Side-chain swaps in a nanobody against C-factor

The surface this nanobody covers on C-factor, from leotiomyceta, combines a loop bearing leucine and tryptophan, exposed backbone along a helix, and a scattering of arginines. All structures and binding outcomes here are computed, and none comes from an experiment.

Target sequence: MRMALTVPGVLHTEKSPSQIDAEKALHSFRVNTLGPLLLLKHLAPFLPTRSSGPASHVSSSSDGCLPPHAVYAMMAARVGSISDNRLGGWYSYRASKAGVFQLAKTLDAYLQASSGERAMAVALHPGTVRTDFTRAFWDGGRREMLEPDDAAAKLLKVLCDLDVAEGRGRCWDWRGEEVVP

Starting nanobody: QVQLVESGGGLVQAGGSLRLSCAASGRTDDIVAMGWFRQAPGKEREFVAAISAFINRTYYADSVKGRFTISRDNAKNTVYLQMNSLKPEDTAVYYCAASVDPDAVIDRPDDYDYWGQGTQVTVSS

Backbone model:
Amino acid sequence: MRMALTVPGVLHTEKSPSQIDAEKALHSFRVNTLGPLLLLKHLAPFLPTRSSGPASHVSSSSDGCLPPHAVYAMMAARVGSISDNRLGGWYSYRASKAGVFQLAKTLDAYLQASSGERAMAVALHPGTVRTDFTRAFWDGGRREMLEPDDAAAKLLKVLCDLDVAEGRGRCWDWRGEEVVP
Amino acid sequence: QVQLVESGGGLVQAGGSLRLSCAASGRTDDIVAMGWFRQAPGKEREFVAAISAFINRTYYADSVKGRFTISRDNAKNTVYLQMNSLKPEDTAVYYCAASVDPDAVIDRPDDYDYWGQGTQVTVSS
């Protein structure tokens, strides 16, 4: 396995502590954090290890789209950044996505030992994508919106361009900029 | 949908003061930040000041710190920009903006979803 990307989850609005609803919060953690956690349990064994032998395919001679190493990517969001939390609100959404930052970091710590430079884990922030999840933004804003195909292309380019030493264990946005934890 | 209506612009002498107002209407419950941006002729739109809707934190461009104050009246869904010690360099069209995205970077104009029509501020020397 050379590349894995897990897809974004759900958002429930919470503007103040009084708006926190236990069932909606639990749903956010199940989809946004537990889902990716259970997927990495099942998919991580397919990542190359130090003992996997030489590159299993000549992807290193590829047209420049695929890196010579494997990348396990998990969908986070900027709201998961603690250092960038300037707006407040969205208690369960922020917490659930902060969990994904930790999943990427923790999996990558394991891969540093088991895989070395043959595999890395990262988190991604996809930006605002034109989907049902973002439908509220479609009609009136000046915000840059990406069609799903364009978002996928930009994210794949970021993943292909990341250097293992500099890219691993961090969160990256669609522009290739780090989202600081 | 959110509608933003600015008021309070005009002509003022250097060293003077103006107070801009921005009234928000429509689906204002989703607003996470409101801010002021300005655009001089031939220049790109630049950040002036912003206030976060849920925690009332204020942010300012370095060029206006100490001279401008952003504030908010929650009951009226209105944001104010008090502009003191005005300089000819402050001459611009001032735009009110609102963001509804929790991922927004507060001083980045591309992260604001709704914009007012603008109000002219002219500072004469």

Numbering is sequential along each chain and follows no antibody scheme. Swapped residues always belong to the binder, and the partners they touch belong to the target. The starting nanobody is the first running best.

Design 1 swaps tyrosine 59 to valine, valine 100 to alanine, arginine 108 to aspartate and aspartate 113 to serine. Tyr59 hydrogen-bonds to target Arg86's backbone, Val100 touches Phe137, Arg108 sits near Arg78 and Arg175, and Asp113 holds Arg142's backbone and salt-bridges Arg143. Compared with the running best, the set is predicted to reduce affinity greatly. Ala100 keeps its contact, but the bonds at 59 and 113 vanish, a plausible cause.

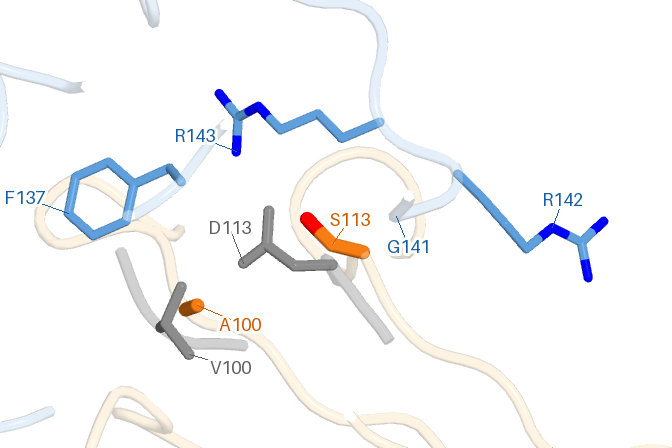
Aspartate 113 to serine and valine 100 to alanine (old gray, new orange), with target Phe137, Arg142 and Arg143 (blue). The close-ups each come from a single predicted structure, whose polar contacts are dashed; the text counts only contacts that most of the models share.

Design 2 swaps only tyrosine 59 to arginine, in CDR2 against target Arg86. Binding probably deteriorates sharply. No reliable pose emerges, though repulsion between the arginines is a reasonable guess.

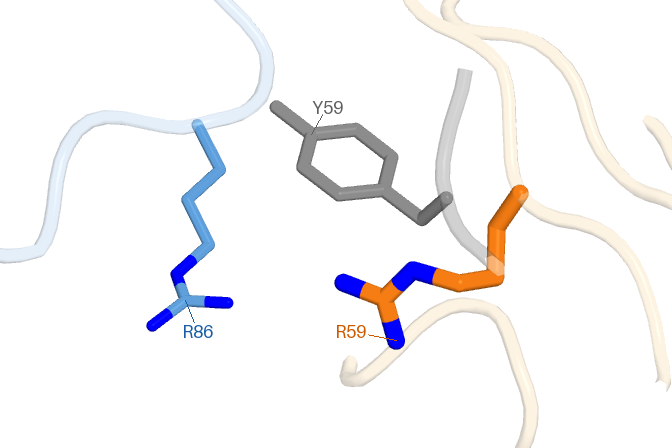
Tyrosine 59 to arginine, with target Arg86.

Design 3 swaps aspartate 30 to glutamine, isoleucine 55 to tryptophan, proline 102 to isoleucine and aspartate 103 to valine. Asp30 grazes target Lys15, Ile55 touches Leu87, Pro102 meets Val79 and Trp90, and Asp103 hydrogen-bonds to the backbone of Arg78 and Val79. Predicted engagement falls far below the running best. The binder's placement is uncertain, so contacts cannot assign blame.

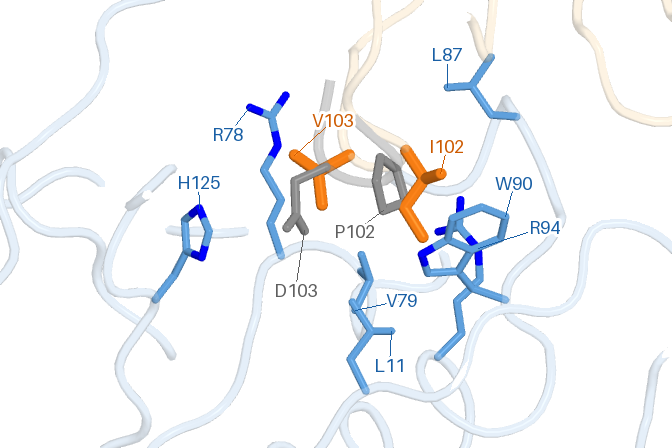
Proline 102 to isoleucine and aspartate 103 to valine, with target Arg78, Val79 and Trp90.

Design 4 swaps aspartate 103 to tryptophan, where CDR3 meets that same backbone and target His125. In the prediction, this looks like a large step backward. Again the pose is unresolved; the bulky ring presumably cannot replace a small hydrogen-bonding group.

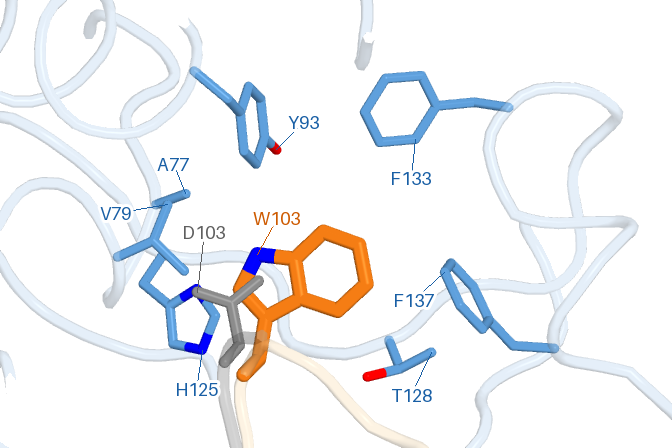
Aspartate 103 to tryptophan, with target Val79, Tyr93 and His125.

Design 5 swaps alanine 33 to glycine, at a CDR1 position grazing target Leu87. Modelled binding is about unchanged, and the swap is dropped. Glycine grazes Leu87 too, suggesting the methyl group adds little here.

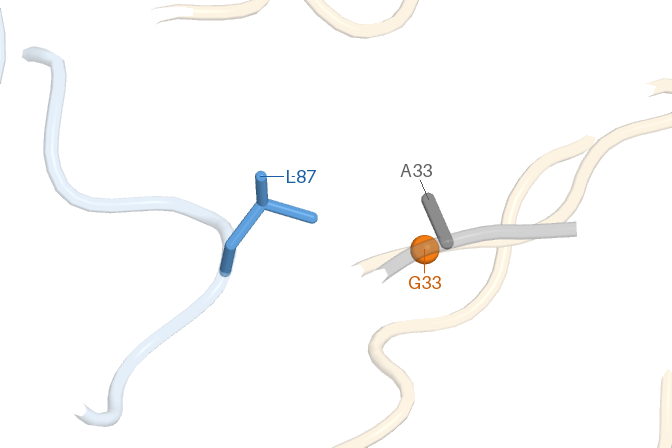
Alanine 33 to glycine, with target Leu87.

Design 6 swaps alanine 104 to threonine, in CDR3 and just within reach of target Leu87 and Arg143. With this swap we expect tighter binding, and it becomes the running best. Thr104 only brushes Leu87, but binder Asp107 gains a salt bridge to Arg86, so the benefit may be indirect.

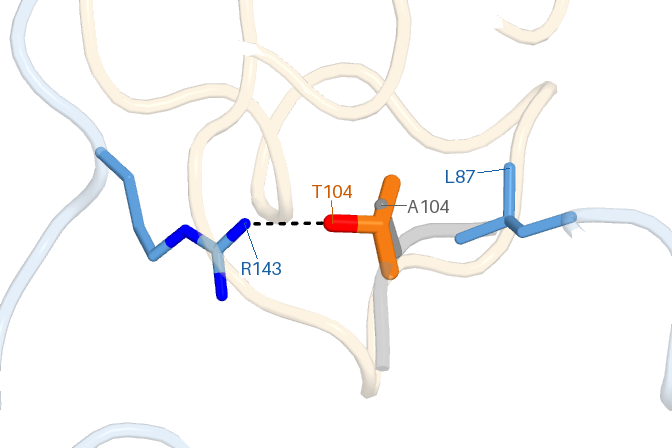
Alanine 104 to threonine, with target Leu87 and Arg143.

Design 7 swaps phenylalanine 54 to isoleucine, where CDR2 lies against target Lys15, Gly89 and Trp90. This is predicted to enhance affinity and is carried forward. Ile54 touches Lys15, Gly88 and Trp90, while binder Ser52 gains a hydrogen bond to Leu87's backbone. The smaller hydrophobe may let the loops fit together better.

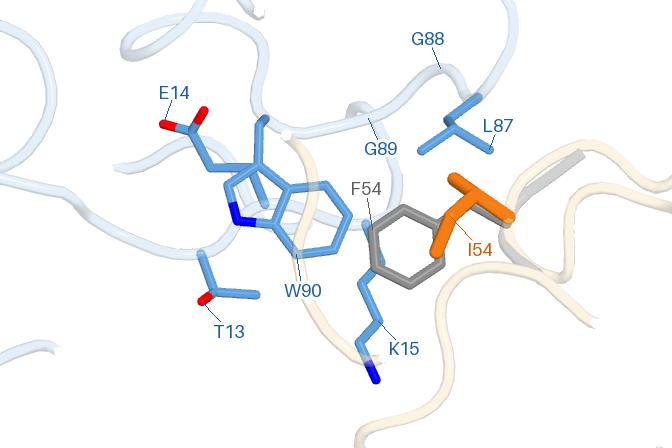
Phenylalanine 54 to isoleucine, with target Lys15, Gly88 and Trp90.

Design 8 swaps isoleucine 54 to phenylalanine, isoleucine 55 to valine, arginine 57 to serine and threonine 104 to isoleucine. The isoleucines cover the target's Leu87 to Trp90 loop, Arg57 has no stable partner, and Thr104 hydrogen-bonds to Arg143 in the current model. Binding probably deteriorates greatly. Val55 nearly loses Leu87, Ile104 trades the hydrogen bond for contact with Leu87, and binder Asp107 loses its salt bridge. Undoing both earlier gains may contribute.

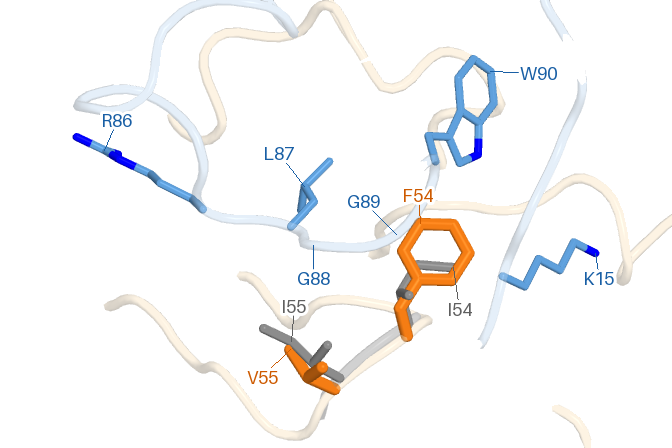
Isoleucine 54 to phenylalanine and isoleucine 55 to valine, with target Lys15, Leu87 and Trp90.

Design 9 swaps tyrosine 114 to histidine, at the end of CDR3 against target Gly140. Computed engagement is comparable to the running best, which stays. Histidine keeps the contact, so either ring seems adequate.

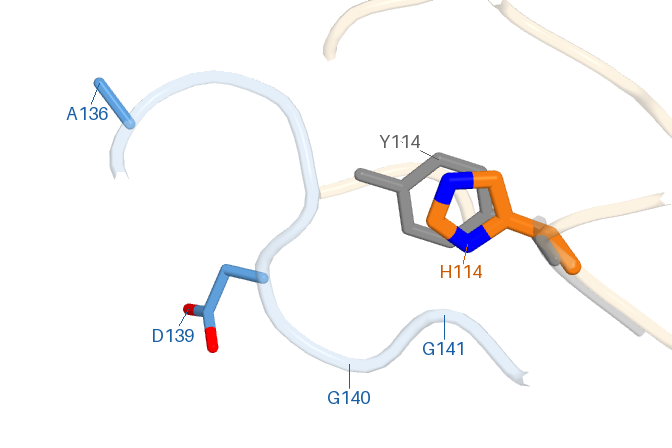
Tyrosine 114 to histidine, with target Asp139, Gly140 and Gly141.

Design 10 swaps aspartate 110 to glutamate, where CDR3 skims target Arg143, Glu144 and Arg175. The prediction looks like a wash, and aspartate stays. Glu110 keeps the charge and remains peripheral, which may explain the indifference.

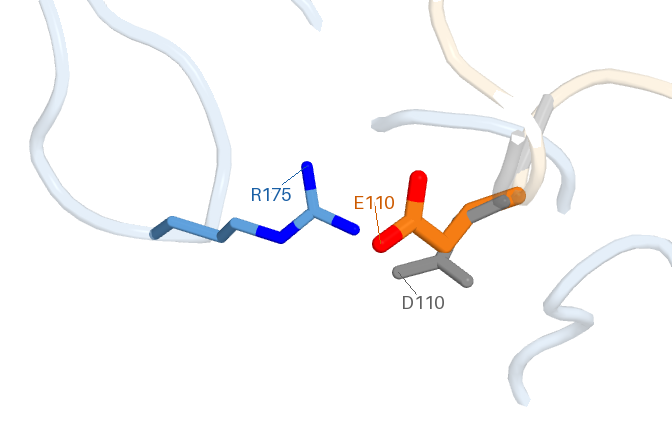
Aspartate 110 to glutamate, with target Arg175.

Design 11 swaps isoleucine 54 to phenylalanine, asparagine 56 to glycine, threonine 104 to alanine and valine 105 to arginine. Ile54 touches target Lys15, Gly88 and Trp90, Asn56 lacks a steady partner, Thr104 bonds to Arg143, and Val105 leans on Arg78. Predicted binding is severely impaired. Arg105 brings positive charge beside Arg78 and Arg175, and repulsion plausibly compounds the two reversions.

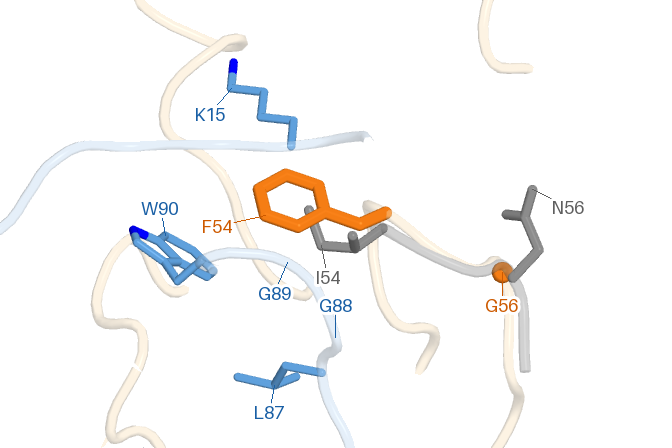
Isoleucine 54 to phenylalanine and asparagine 56 to glycine, with target Lys15, Gly89 and Trp90.

Design 12 swaps aspartate 101 to serine. This CDR3 aspartate hydrogen-bonds to target Thr128, touches Phe137 and salt-bridges Arg143. With serine we expect roughly steady binding, and the running best stands. Ser101 makes only glancing contacts, so the contacts do not explain this tolerance.

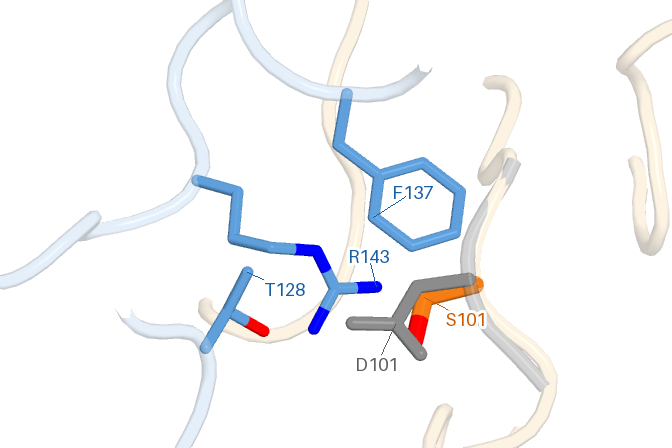
Aspartate 101 to serine, with target Thr128, Phe137 and Arg143.

Design 13 swaps arginine 57 to serine, aspartate 103 to asparagine, valine 105 to glycine and arginine 108 to tyrosine. Arg57 is unpartnered, Asp103 holds the backbone of target Arg78 and Val79, Val105 touches Arg78, and Arg108 salt-bridges Glu177 near Arg78 and Arg175. The set is predicted to enhance affinity and becomes the running best. Ser57 bonds to Arg86's backbone, Asn103 keeps the backbone bonds and adds a bond to Tyr93, and Gly105 only grazes the surface. Tyr108 rests against Arg175, which now salt-bridges binder Asp111. New hydrogen bonds and less repulsion may both help, but no swap is isolated.

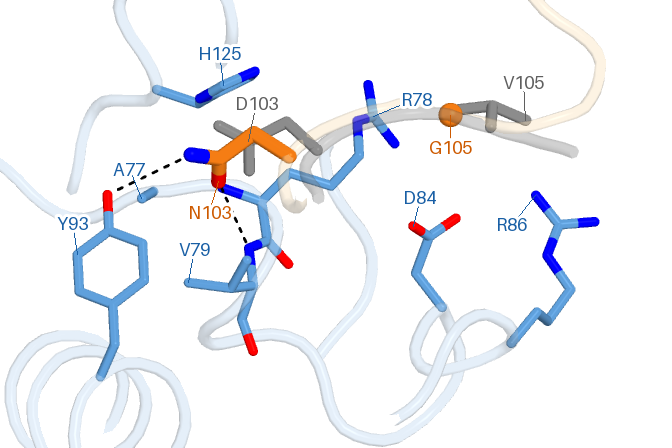
Aspartate 103 to asparagine and valine 105 to glycine, with target Arg78, Val79 and Tyr93.

Design 14 swaps aspartate 29 to leucine, where the CDR1 backbone hydrogen-bonds to target Lys15. Binding probably persists about unchanged, and the swap is not kept. The bond survives, presumably because it needs no particular side chain.

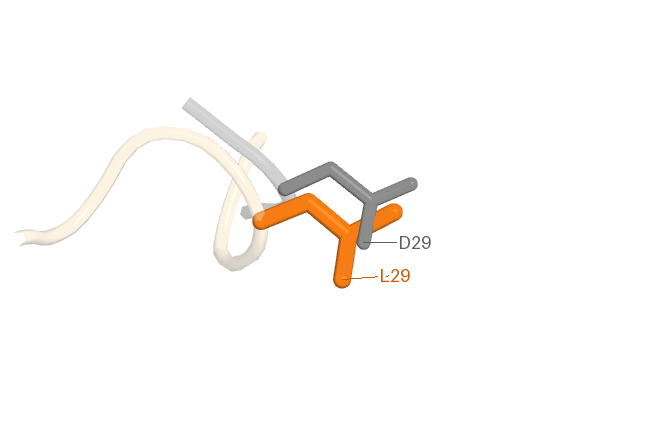
Aspartate 29 to leucine, with no target residue close enough to draw.

Design 15 swaps aspartate 29 to glutamate, isoleucine 55 to phenylalanine, isoleucine 106 to alanine and tyrosine 112 to glutamate. Asp29 bonds to target Lys15, Ile55 covers Leu87 and Gly88, Ile106 covers Arg86 and Leu87, and Tyr112 skims Arg142 and Arg143. Computed engagement is greatly reduced. The binder shifts, Phe55 reaches Lys15 and Trp90, neither glutamate finds a steady partner, and binder Ser52 and Ser57 lose their previous backbone bonds. Reshaping the side chains around Leu87 may unseat the binder.

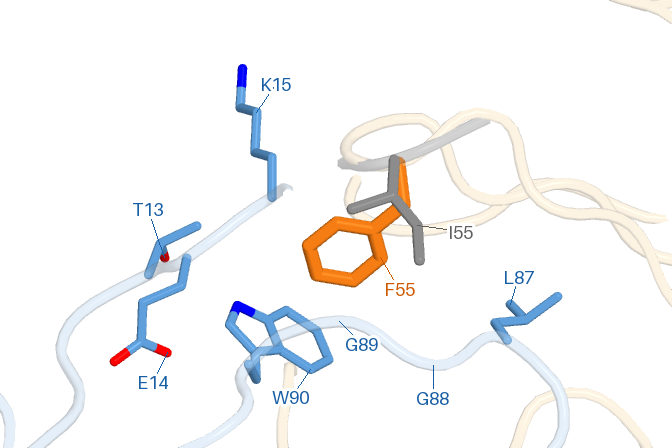
Isoleucine 55 to phenylalanine, with the old binder overlaid on the new pose beside target Lys15, Leu87 and Trp90.

Design 16 swaps asparagine 103 to tryptophan, replacing the partner of target Arg78, Val79, Tyr93 and His125. The modelled mutant looks like a step backward. Trp103 keeps His125 and bonds to Thr128, but loses the bonds to Tyr93 and the helix backbone, apparently a poor trade.

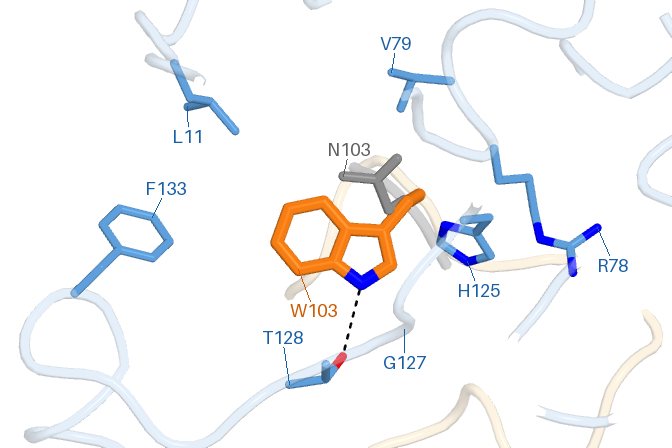
Asparagine 103 to tryptophan, with target Arg78, His125 and Thr128.

Design 17 swaps isoleucine 55 to serine, asparagine 103 to glutamate, threonine 104 to alanine and isoleucine 106 to valine. Both isoleucines touch target Leu87, Asn103 holds the helix backbone and Tyr93, and Thr104 now only grazes Arg78, Asp84 and Leu87. Predicted binding is heavily impaired. Val106 keeps its contacts, but Ser55 scarcely reaches Leu87, and Glu103 retains Tyr93 without the backbone bonds. Either loss could matter.

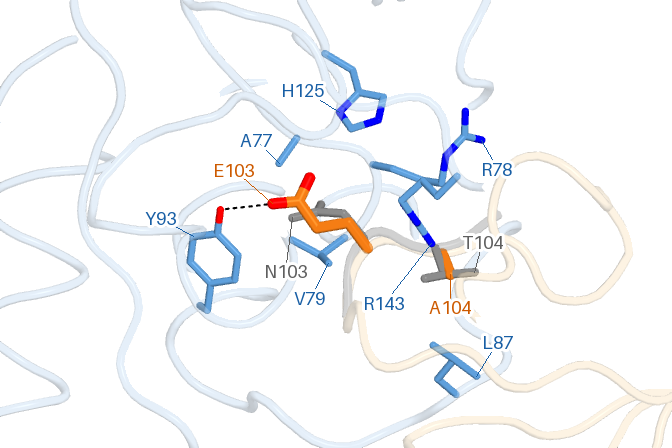
Asparagine 103 to glutamate and threonine 104 to alanine, with target Arg78, Val79, Leu87 and Tyr93.

The overall best is design 13, predicted to bind far better than the start. It carries Ile54, Ser57, Asn103, Thr104, Gly105 and Tyr108.

Final sequence: QVQLVESGGGLVQAGGSLRLSCAASGRTDDIVAMGWFRQAPGKEREFVAAISAIINSTYYADSVKGRFTISRDNAKNTVYLQMNSLKPEDTAVYYCAASVDPNTGIDYPDDYDYWGQGTQVTVSS

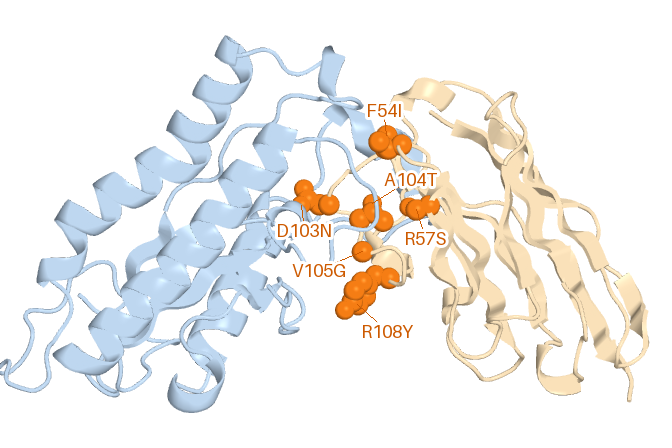
The final complex, with the target pale blue, the binder pale orange and changed side chains as orange spheres.

The predictions favor a binder that covers the target's Arg86 to Trp90 loop with medium-sized hydrophobes: isoleucines at 54, 55 and 106, alongside Pro102. Binder Ser52, Ser57 and Tyr59 hydrogen-bond to that loop's backbone. Position 103 suits a short polar side chain, asparagine or aspartate, that reaches the backbone of target Arg78 and Val79, and threonine is preferred to alanine at 104. Binder aspartates at 107, 111 and 113 pair with the target's arginines, while positions 29, 33, 101, 110 and 114 tolerate the single swaps tried.

The predictions disfavor arginine at 59 and tryptophan at 103. Less certainly, since the evidence comes from combined swaps, they discourage adding positive charge near target Arg78 and Arg175, removing the acid at binder position 113, and replacing binder Ile55.